User: The target is a polymerase nucleotidyl transferase domain-containing protein from unclassified Desulfobacteraceae, possibly just one domain of it.

Target sequence: MQKNTVSDINELGKYLNQIHFFSELNTDKVGIFGSFARGENANDIDLLLEEPVDYEALIRIRLRMEKDLDKKADFVIRKFANPIILHRAEKGFEICYEISEMTCFIA

Starting minibinder, 84 residues: NEIEIEEEESKNPLYGINYYLFKSEGDEVELEIIMPNYSYSIRVRLRVSEKTAGKIFSRIIEAYKEGKISKEEIEKIVEEVISQ

In silico complex, binder last:
């Protein structure tokens, strides 16, 4: 598998749809926060998920993303997340959607 | 396979803190799940195949949602998945 270079939310959204991220996880959107979402040259991609989520598939998807993108993929599940982390996520937040009609906005 | 399940005293009273650490090493992955409660945390560390890790993770999350998290319940889940 070739490594892919993704540098912004639009490229990330295309990649996630290409690997079938949403159907594999049984979810329809994912929040992106942290330095990557702010447009910085980040070594991490911070992802926020809301249920439904296929937790068995999450392990597989994270490992694939880390291999493909050569970046850490830190998943946070909203229902189980520390409120401090949720507050931080909402200050710099983008959303990637299923079906290539990706609407990514800086919050 | 390497599996550790521990109860640890928590100095952080924030309920709902849930940490995931994912690593990949050879044909196995290291998965760490930390499930805080007010007075303690249950920490699960696994070094197993990717498939096994996924099954255990899913089972543990479902148990957590049902309020069935104890060291004994986690040990049962791991044993059931590995014995399959």
């Amino acid at each position: 598998m070739q490594k892919n270079t993704v540098s912004d939310i639009n490229e990330l959204g295309k990649y996630l749809n290409q690997i079938h991220f949403f159907s594999e996880l049984n979810t329809d959107k994912v929040g992106i926060f942290g330095s990557f979402a702010r447009g910085e040259n980040a070594n991490d991609i911070d992802l926020l998920l809301e249920e439904p989520v296929d937790y068995e598939a999450l392990i597989r998807i994270r490992l694939r993303m880390e291999k493909d993108l050569d970046k850490k993929a830190d998943f946070v599940i909203r229902k189980f997340a520390n409120p401090i982390i949720l507050h931080r996520a909402e200050k710099g937040f983008e959303i990637c959607y299923e079906i290539s009609e990706m609407t990514c906005f800086i919050a | 396979n390497e599996i550790e399940i521990e109860e640890e005293e928590s100095k952080n009273p924030l309920y709902g803190i849930n940490y995931y650490l994912f690593k990949s090493e050879g044909d196995e992955v290291e998965l760490e799940i930390i499930m805080p409660n007010y007075s303690y945390s249950i920490r699960v560390r696994l070094r197993v195949s990717e498939k096994t890790a996924g099954k255990i993770f899913s089972r543990i999350i479902e148990a957590y949602k049902e309020g069935k998290i104890s060291k004994e319940e986690i040990e049962k889940i791991v044993e059931e998945v590995i014995s399959q």

Where do they meet?

Advisor: All structures and binding effects here are computed, with no experimental measurements behind them. The binder's first helix lies against a largely helical patch of the target. Binder Phe57 rests on target Tyr55, Leu58 and Ile59, while binder Ile61, Tyr64 and Lys65 gather around target Phe80. That lysine also forms a salt bridge with target Glu51. Each mutant is built on and compared with the reference, the best binder so far.

User: What does p.Ile17Val/p.Glu50Leu do to the starting binder?

Advisor: Loop residue Ile17 grazes target Phe80, and helix residue Glu50 lies against target Arg60 and Leu63. The mutant comes out far behind in the prediction, with no reliable placement on the target. Losing a negative charge near target Arg60 may hurt, but the edits cannot be separated.

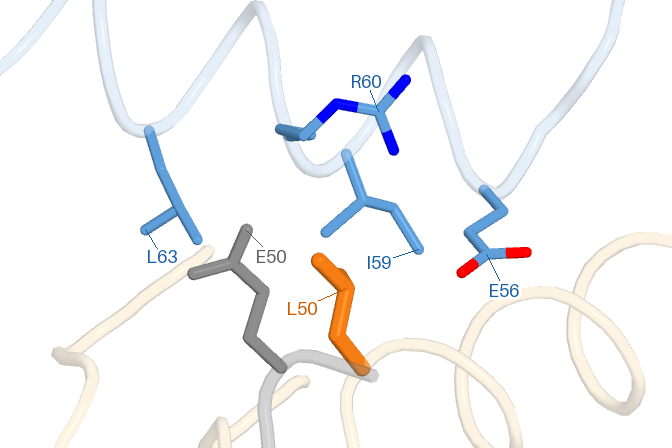
Binder edit p.Glu50Leu, with the old side chain gray, the new one orange, and target Glu56, Ile59, Arg60 and Leu63 blue. Dashes in these pictures mark polar contacts in a single prediction; the text counts only contacts that most of the models share.

User: And p.Ala53Trp/p.Gly54Ser?

Advisor: Both helix residues brush target Ile59, and Gly54 also skims target Tyr55 and Glu56. This is expected to be a much weaker binder. Its docking is uncertain, though larger side chains, especially tryptophan, could keep the helix from approaching closely.

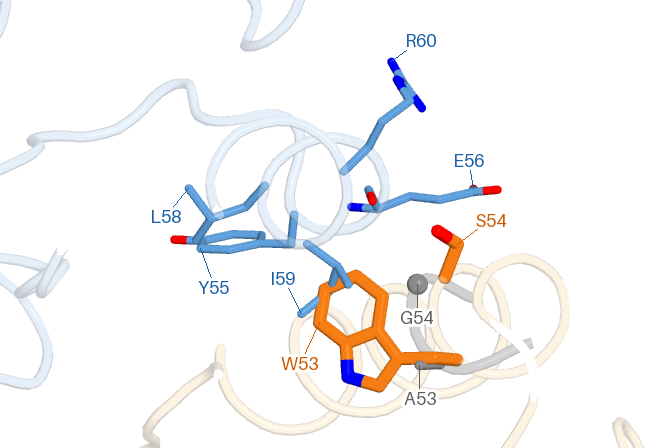
Binder edits p.Ala53Trp/p.Gly54Ser beside target Tyr55, Glu56 and Ile59.

User: What about p.Ile17Leu/p.Ser39Pro?

Advisor: Both sit in loops, Ile17 just reaching target Phe80 and Ser39 making no lasting contact. The mutant outperforms in silico and becomes the reference, carrying both edits forward. Leu17 settles against target Phe80, while Pro39 stays off the interface. Elsewhere, binder Tyr19 gains a hydrogen bond to the backbone of target Phe75, and binder Lys65 now leans on target Lys79. Leucine branches farther from the backbone than isoleucine and may fit the ring better, though proline could also help by stiffening its loop.

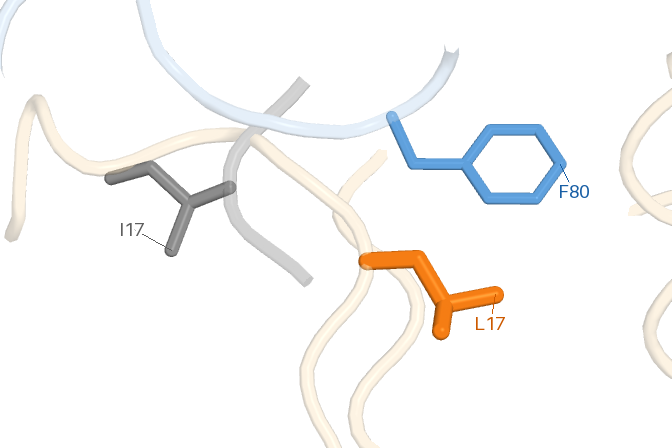
Binder edit p.Ile17Leu beside target Phe80.

User: How does p.Tyr19Phe/p.Lys55Ile fare?

Advisor: Besides making that hydrogen bond, Tyr19 in the second strand contacts target Leu58 and Arg62. Helix residue Lys55 lightly touches target Glu56. This pair underperforms in silico. Phe19 keeps the packing, extends it to target Ile59 and Phe75, and makes a backbone hydrogen bond with target Arg62, while Ile55 remains peripheral. However, the bond to target Phe75 disappears, as does the contact of Lys65 with target Lys79. Extra nonpolar contact may not make up for the missing tyrosine hydroxyl.

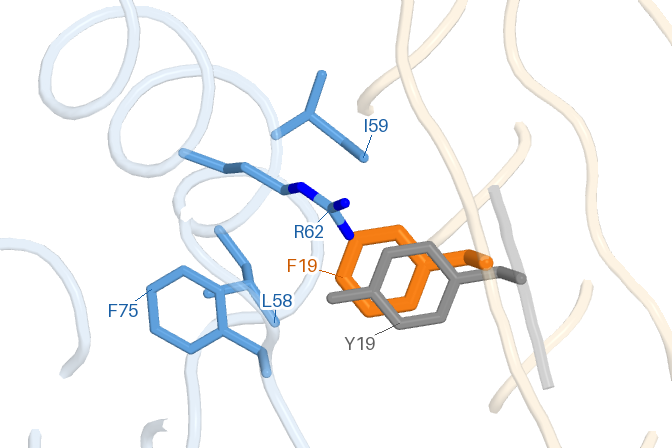
Binder edit p.Tyr19Phe among target Leu58, Ile59, Arg62 and Phe75.

User: What happens with p.Tyr15Gln/p.Ala53Pro?

Advisor: Loop residue Tyr15 has no regular partner on the target, and Ala53 brushes target Ile59. The prediction puts the mutant far behind, without a trustworthy binding arrangement. Proline lacks the backbone amide hydrogen that helices use for bonding, so it plausibly distorts the binding helix.

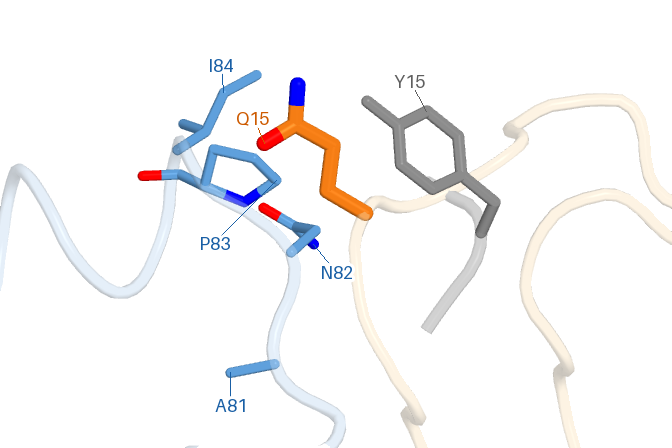
Binder edit p.Tyr15Gln near target Ala81, Asn82, Pro83 and Ile84.

User: And p.Leu21Ala/p.Glu50Lys?

Advisor: Leu21, in the second strand, nestles against target Ile59, Arg62 and Leu63, while Glu50 meets target Arg60 and Leu63. The mutant underperforms badly in silico, and no dependable complex emerges. Alanine removes hydrophobic bulk and lysine brings positive charge toward target Arg60, so either could be responsible.

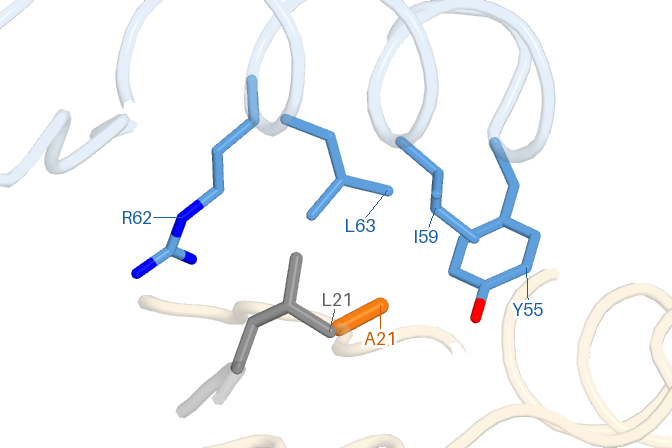
Binder edit p.Leu21Ala with target Tyr55, Ile59, Arg62 and Leu63.

User: What about p.Leu21Ala/p.Lys65Arg?

Advisor: The same leucine changes along with helix residue Lys65, which pairs with target Glu51 and rests on target Lys79 and Phe80. A much weaker binder is expected. Ala21 retains only target Ile59. Arg65 keeps the salt bridge and packing, but its charge sits close to the positive target Lys79. Binder Leu17 loses its packing on target Phe80, and Tyr19 its bond to target Phe75. New contacts, from Leu14 to target Pro83 and Tyr19 to target Ile59 and Arg62, suggest a shifted interface that fails to compensate.

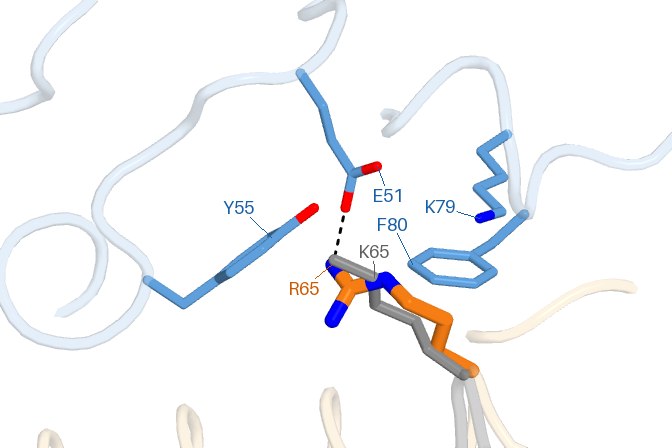
Binder edit p.Lys65Arg with target Glu51, Tyr55, Lys79 and Phe80.

User: How about p.Leu21Thr/p.Glu50Ile?

Advisor: Leu21 and Glu50 together cover target Ile59, Arg60, Arg62 and Leu63. Their replacement comes out far behind in the prediction. Thr21 only skims target Arg62, and Ile50 lies against target Ile59 and Arg60. Binder Leu14 picks up target Ile84, but Tyr19 loses its bond to target Phe75, Phe57 its packing on target Ile59, and Ser58 its packing on target Tyr55. Smaller and more polar, threonine probably fills leucine's space poorly.

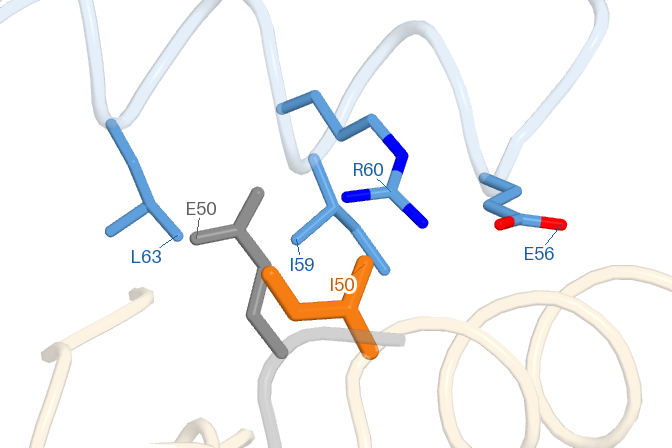
Binder edit p.Glu50Ile facing target Glu56, Ile59, Arg60 and Leu63.

User: What does p.Leu14Phe/p.Leu21Tyr do?

Advisor: Loop residue Leu14 grazes target Asn82, and Leu21 sits against target Ile59, Arg62 and Leu63. In silico, the mutant underperforms by a wide margin. Its position on the target is unresolved, but a rigid tyrosine ring may be too large for the leucine site.

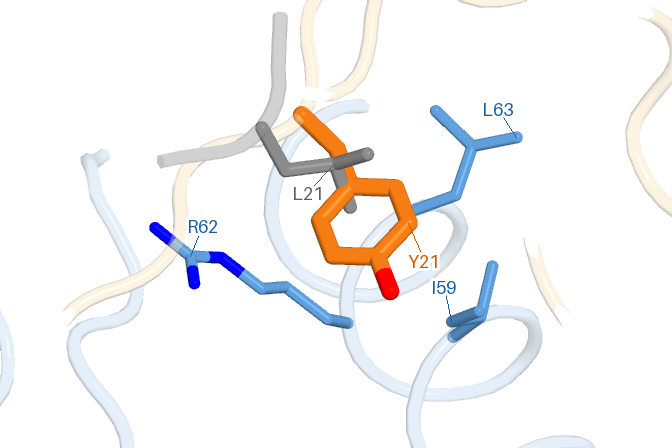
Binder edit p.Leu21Tyr beside target Ile59, Arg62 and Leu63.

User: And p.Glu4Asp/p.Ile61Ala?

Advisor: Glu4, in the first strand, makes no sustained target contact, whereas helix residue Ile61 spans target Tyr55 and Phe80. This is expected to be a far weaker binder, and it finds no convincing fit. Lost hydrophobic filling between those rings seems the likelier cause.

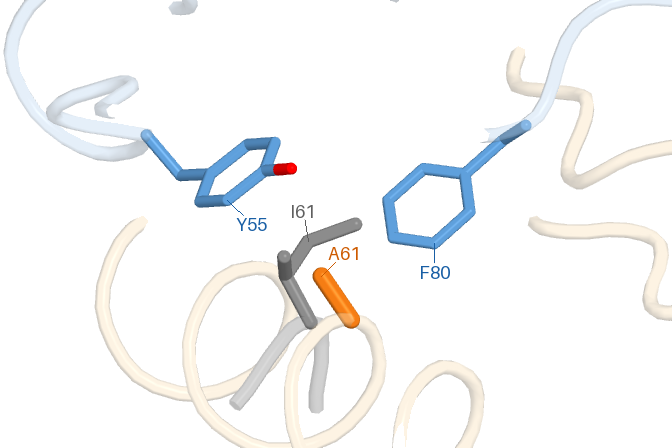
Binder edit p.Ile61Ala with target Tyr55 and Phe80.

User: What about p.Tyr15Met/p.Leu21Tyr?

Advisor: Tyr15 has no steady partner, while Leu21 contacts target Ile59, Arg62 and Leu63. The mutant lands far behind in the prediction and cannot be placed reliably. Tyr21 now fares poorly with different accompanying edits, which strengthens the suspicion of crowding without proving it.

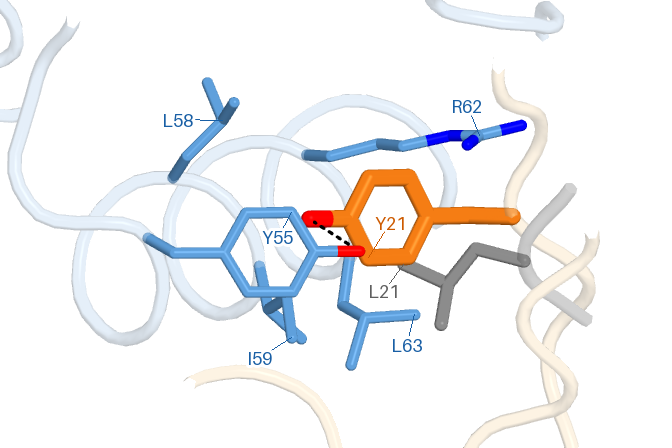
Binder edit p.Leu21Tyr amid target Tyr55, Leu58, Ile59, Arg62 and Leu63.

User: How does p.Gly16Met/p.Phe57Glu compare?

Advisor: Loop residue Gly16 just reaches target Phe80, and helix residue Phe57 presses against target Tyr55 and Ile59. The pair heavily underperforms in silico, leaving the complex uncertain. Burying a charge in place of an aromatic ring is probably costly, and methionine's own effect is unknown.

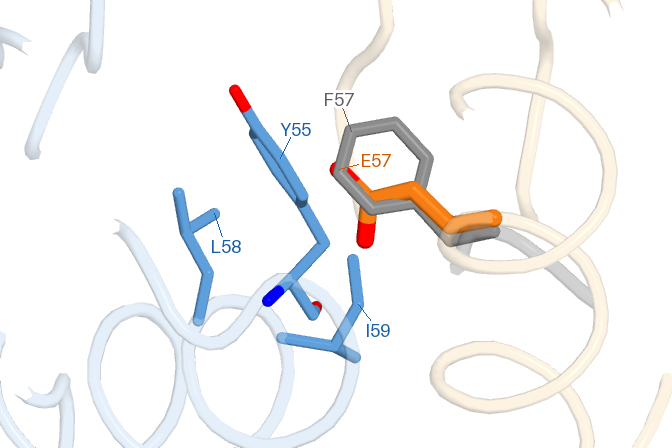
Binder edit p.Phe57Glu facing target Tyr55, Leu58 and Ile59.

User: And p.Leu21Met/p.Ala53Met?

Advisor: Both residues meet target Ile59, Ala53 only lightly, and Leu21 also contacts target Arg62 and Leu63. The result is expected to be a much weaker binder, with no clear docking geometry. Hydrophobicity alone seems insufficient, as two long side chains may crowd the same patch.

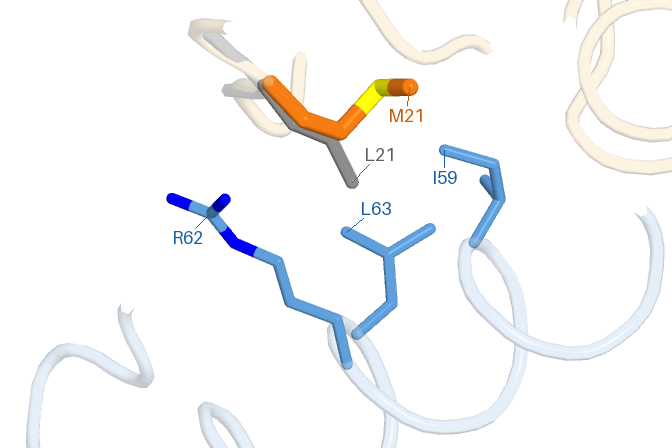
Binder edit p.Leu21Met near target Ile59, Arg62 and Leu63.

User: What happens with p.Gly16Asn/p.Tyr20Glu?

Advisor: Gly16 brushes target Phe80, and Tyr20 in the second strand has no lasting target contact. This mutant comes out ahead in the prediction, so both edits join the reference. Asn16 now lies against target Phe80, while Glu20 remains outside the interface. Fuller coverage of that ring may explain the gain, although an indirect contribution from Glu20 is possible.

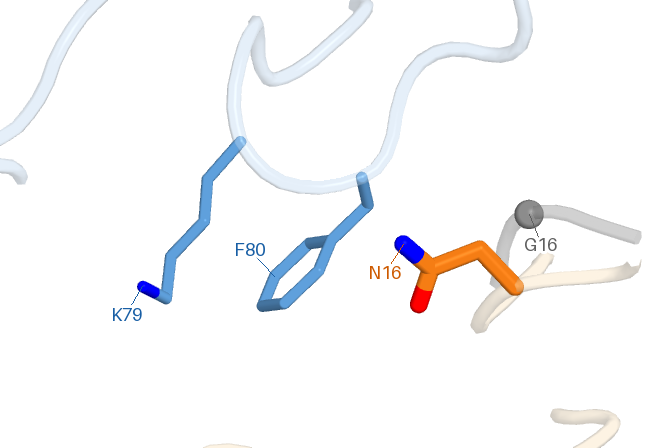
Binder edit p.Gly16Asn beside target Lys79 and Phe80.

User: What about p.Asn16Leu/p.Gly54Glu?

Advisor: Asn16 rests on target Phe80, and Gly54 skims target Tyr55, Glu56 and Ile59. The mutant sharply underperforms in silico and has no credible placement. Glutamate may crowd the helix contact and repel target Glu56, but losing asparagine could matter too.

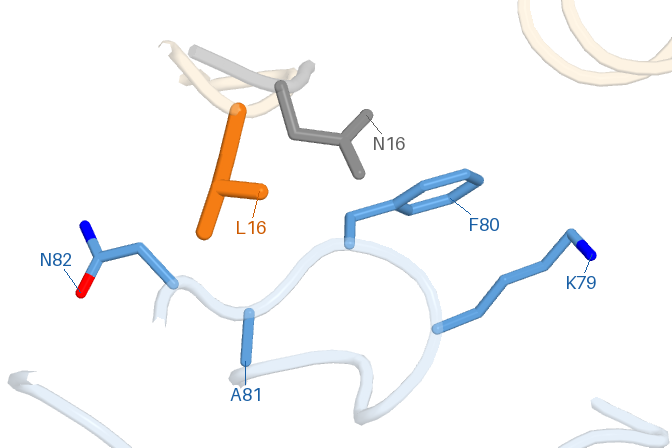
Binder edit p.Asn16Leu near target Lys79, Phe80, Ala81 and Asn82.

User: And p.Glu9Pro/p.Leu14Tyr?

Advisor: In this reference, neither Glu9 in the first strand nor loop residue Leu14 consistently touches the target. The mutant comes out about level in the prediction, so the reference stays. Neither new residue engages the target, which may be why little changes.

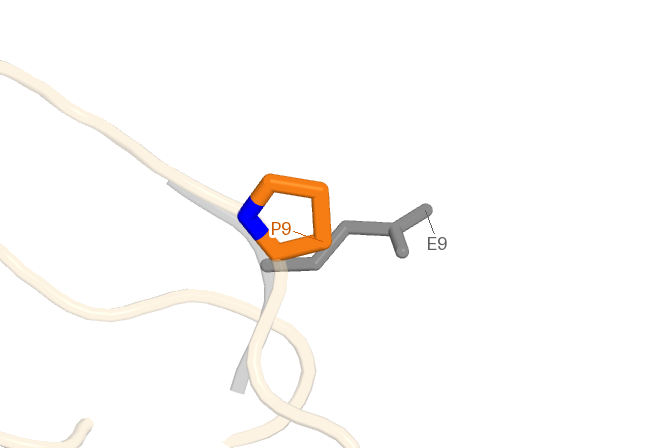
Binder edit p.Glu9Pro, with no target residue close enough to draw.

User: Which design is best overall?

Advisor: It carries p.Gly16Asn/p.Ile17Leu/p.Tyr20Glu/p.Ser39Pro. Its interface is confidently modelled, and it is expected to be a much stronger binder than the starting design.

Final sequence: NEIEIEEEESKNPLYNLNYELFKSEGDEVELEIIMPNYPYSIRVRLRVSEKTAGKIFSRIIEAYKEGKISKEEIEKIVEEVISQ

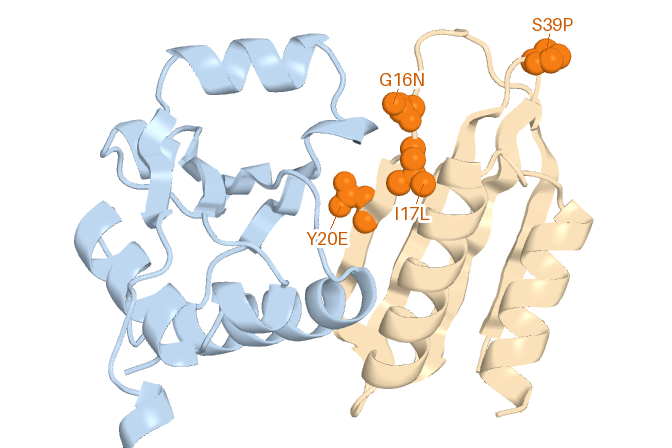
The final complex, with the target pale blue, the binder pale orange and side chains that differ from the start as orange spheres.

User: What does this target want from a binder?

Advisor: Because the edits come in pairs, individual preferences are inferences. The predictions favor well-fitted hydrophobic side chains: Leu21 against target Ile59, Arg62 and Leu63, Phe57 against target Tyr55 and Ile59, and Ile61 between target Tyr55 and Phe80. They also favor surrounding target Phe80 with Asn16 and Leu17 from the binder's loop and Tyr64 and Lys65 from its helix.

Among polar groups, they favor the Tyr19 hydroxyl for the backbone of target Phe75, Lys65 for target Glu51, and Glu50 near target Arg60. They argue against reshaping Leu21, shrinking Ile61 or putting a charge at binder position 57. Where the helix passes close to target Ile59, they favor keeping binder Ala53 and Gly54 small and avoiding bulk, charge or proline.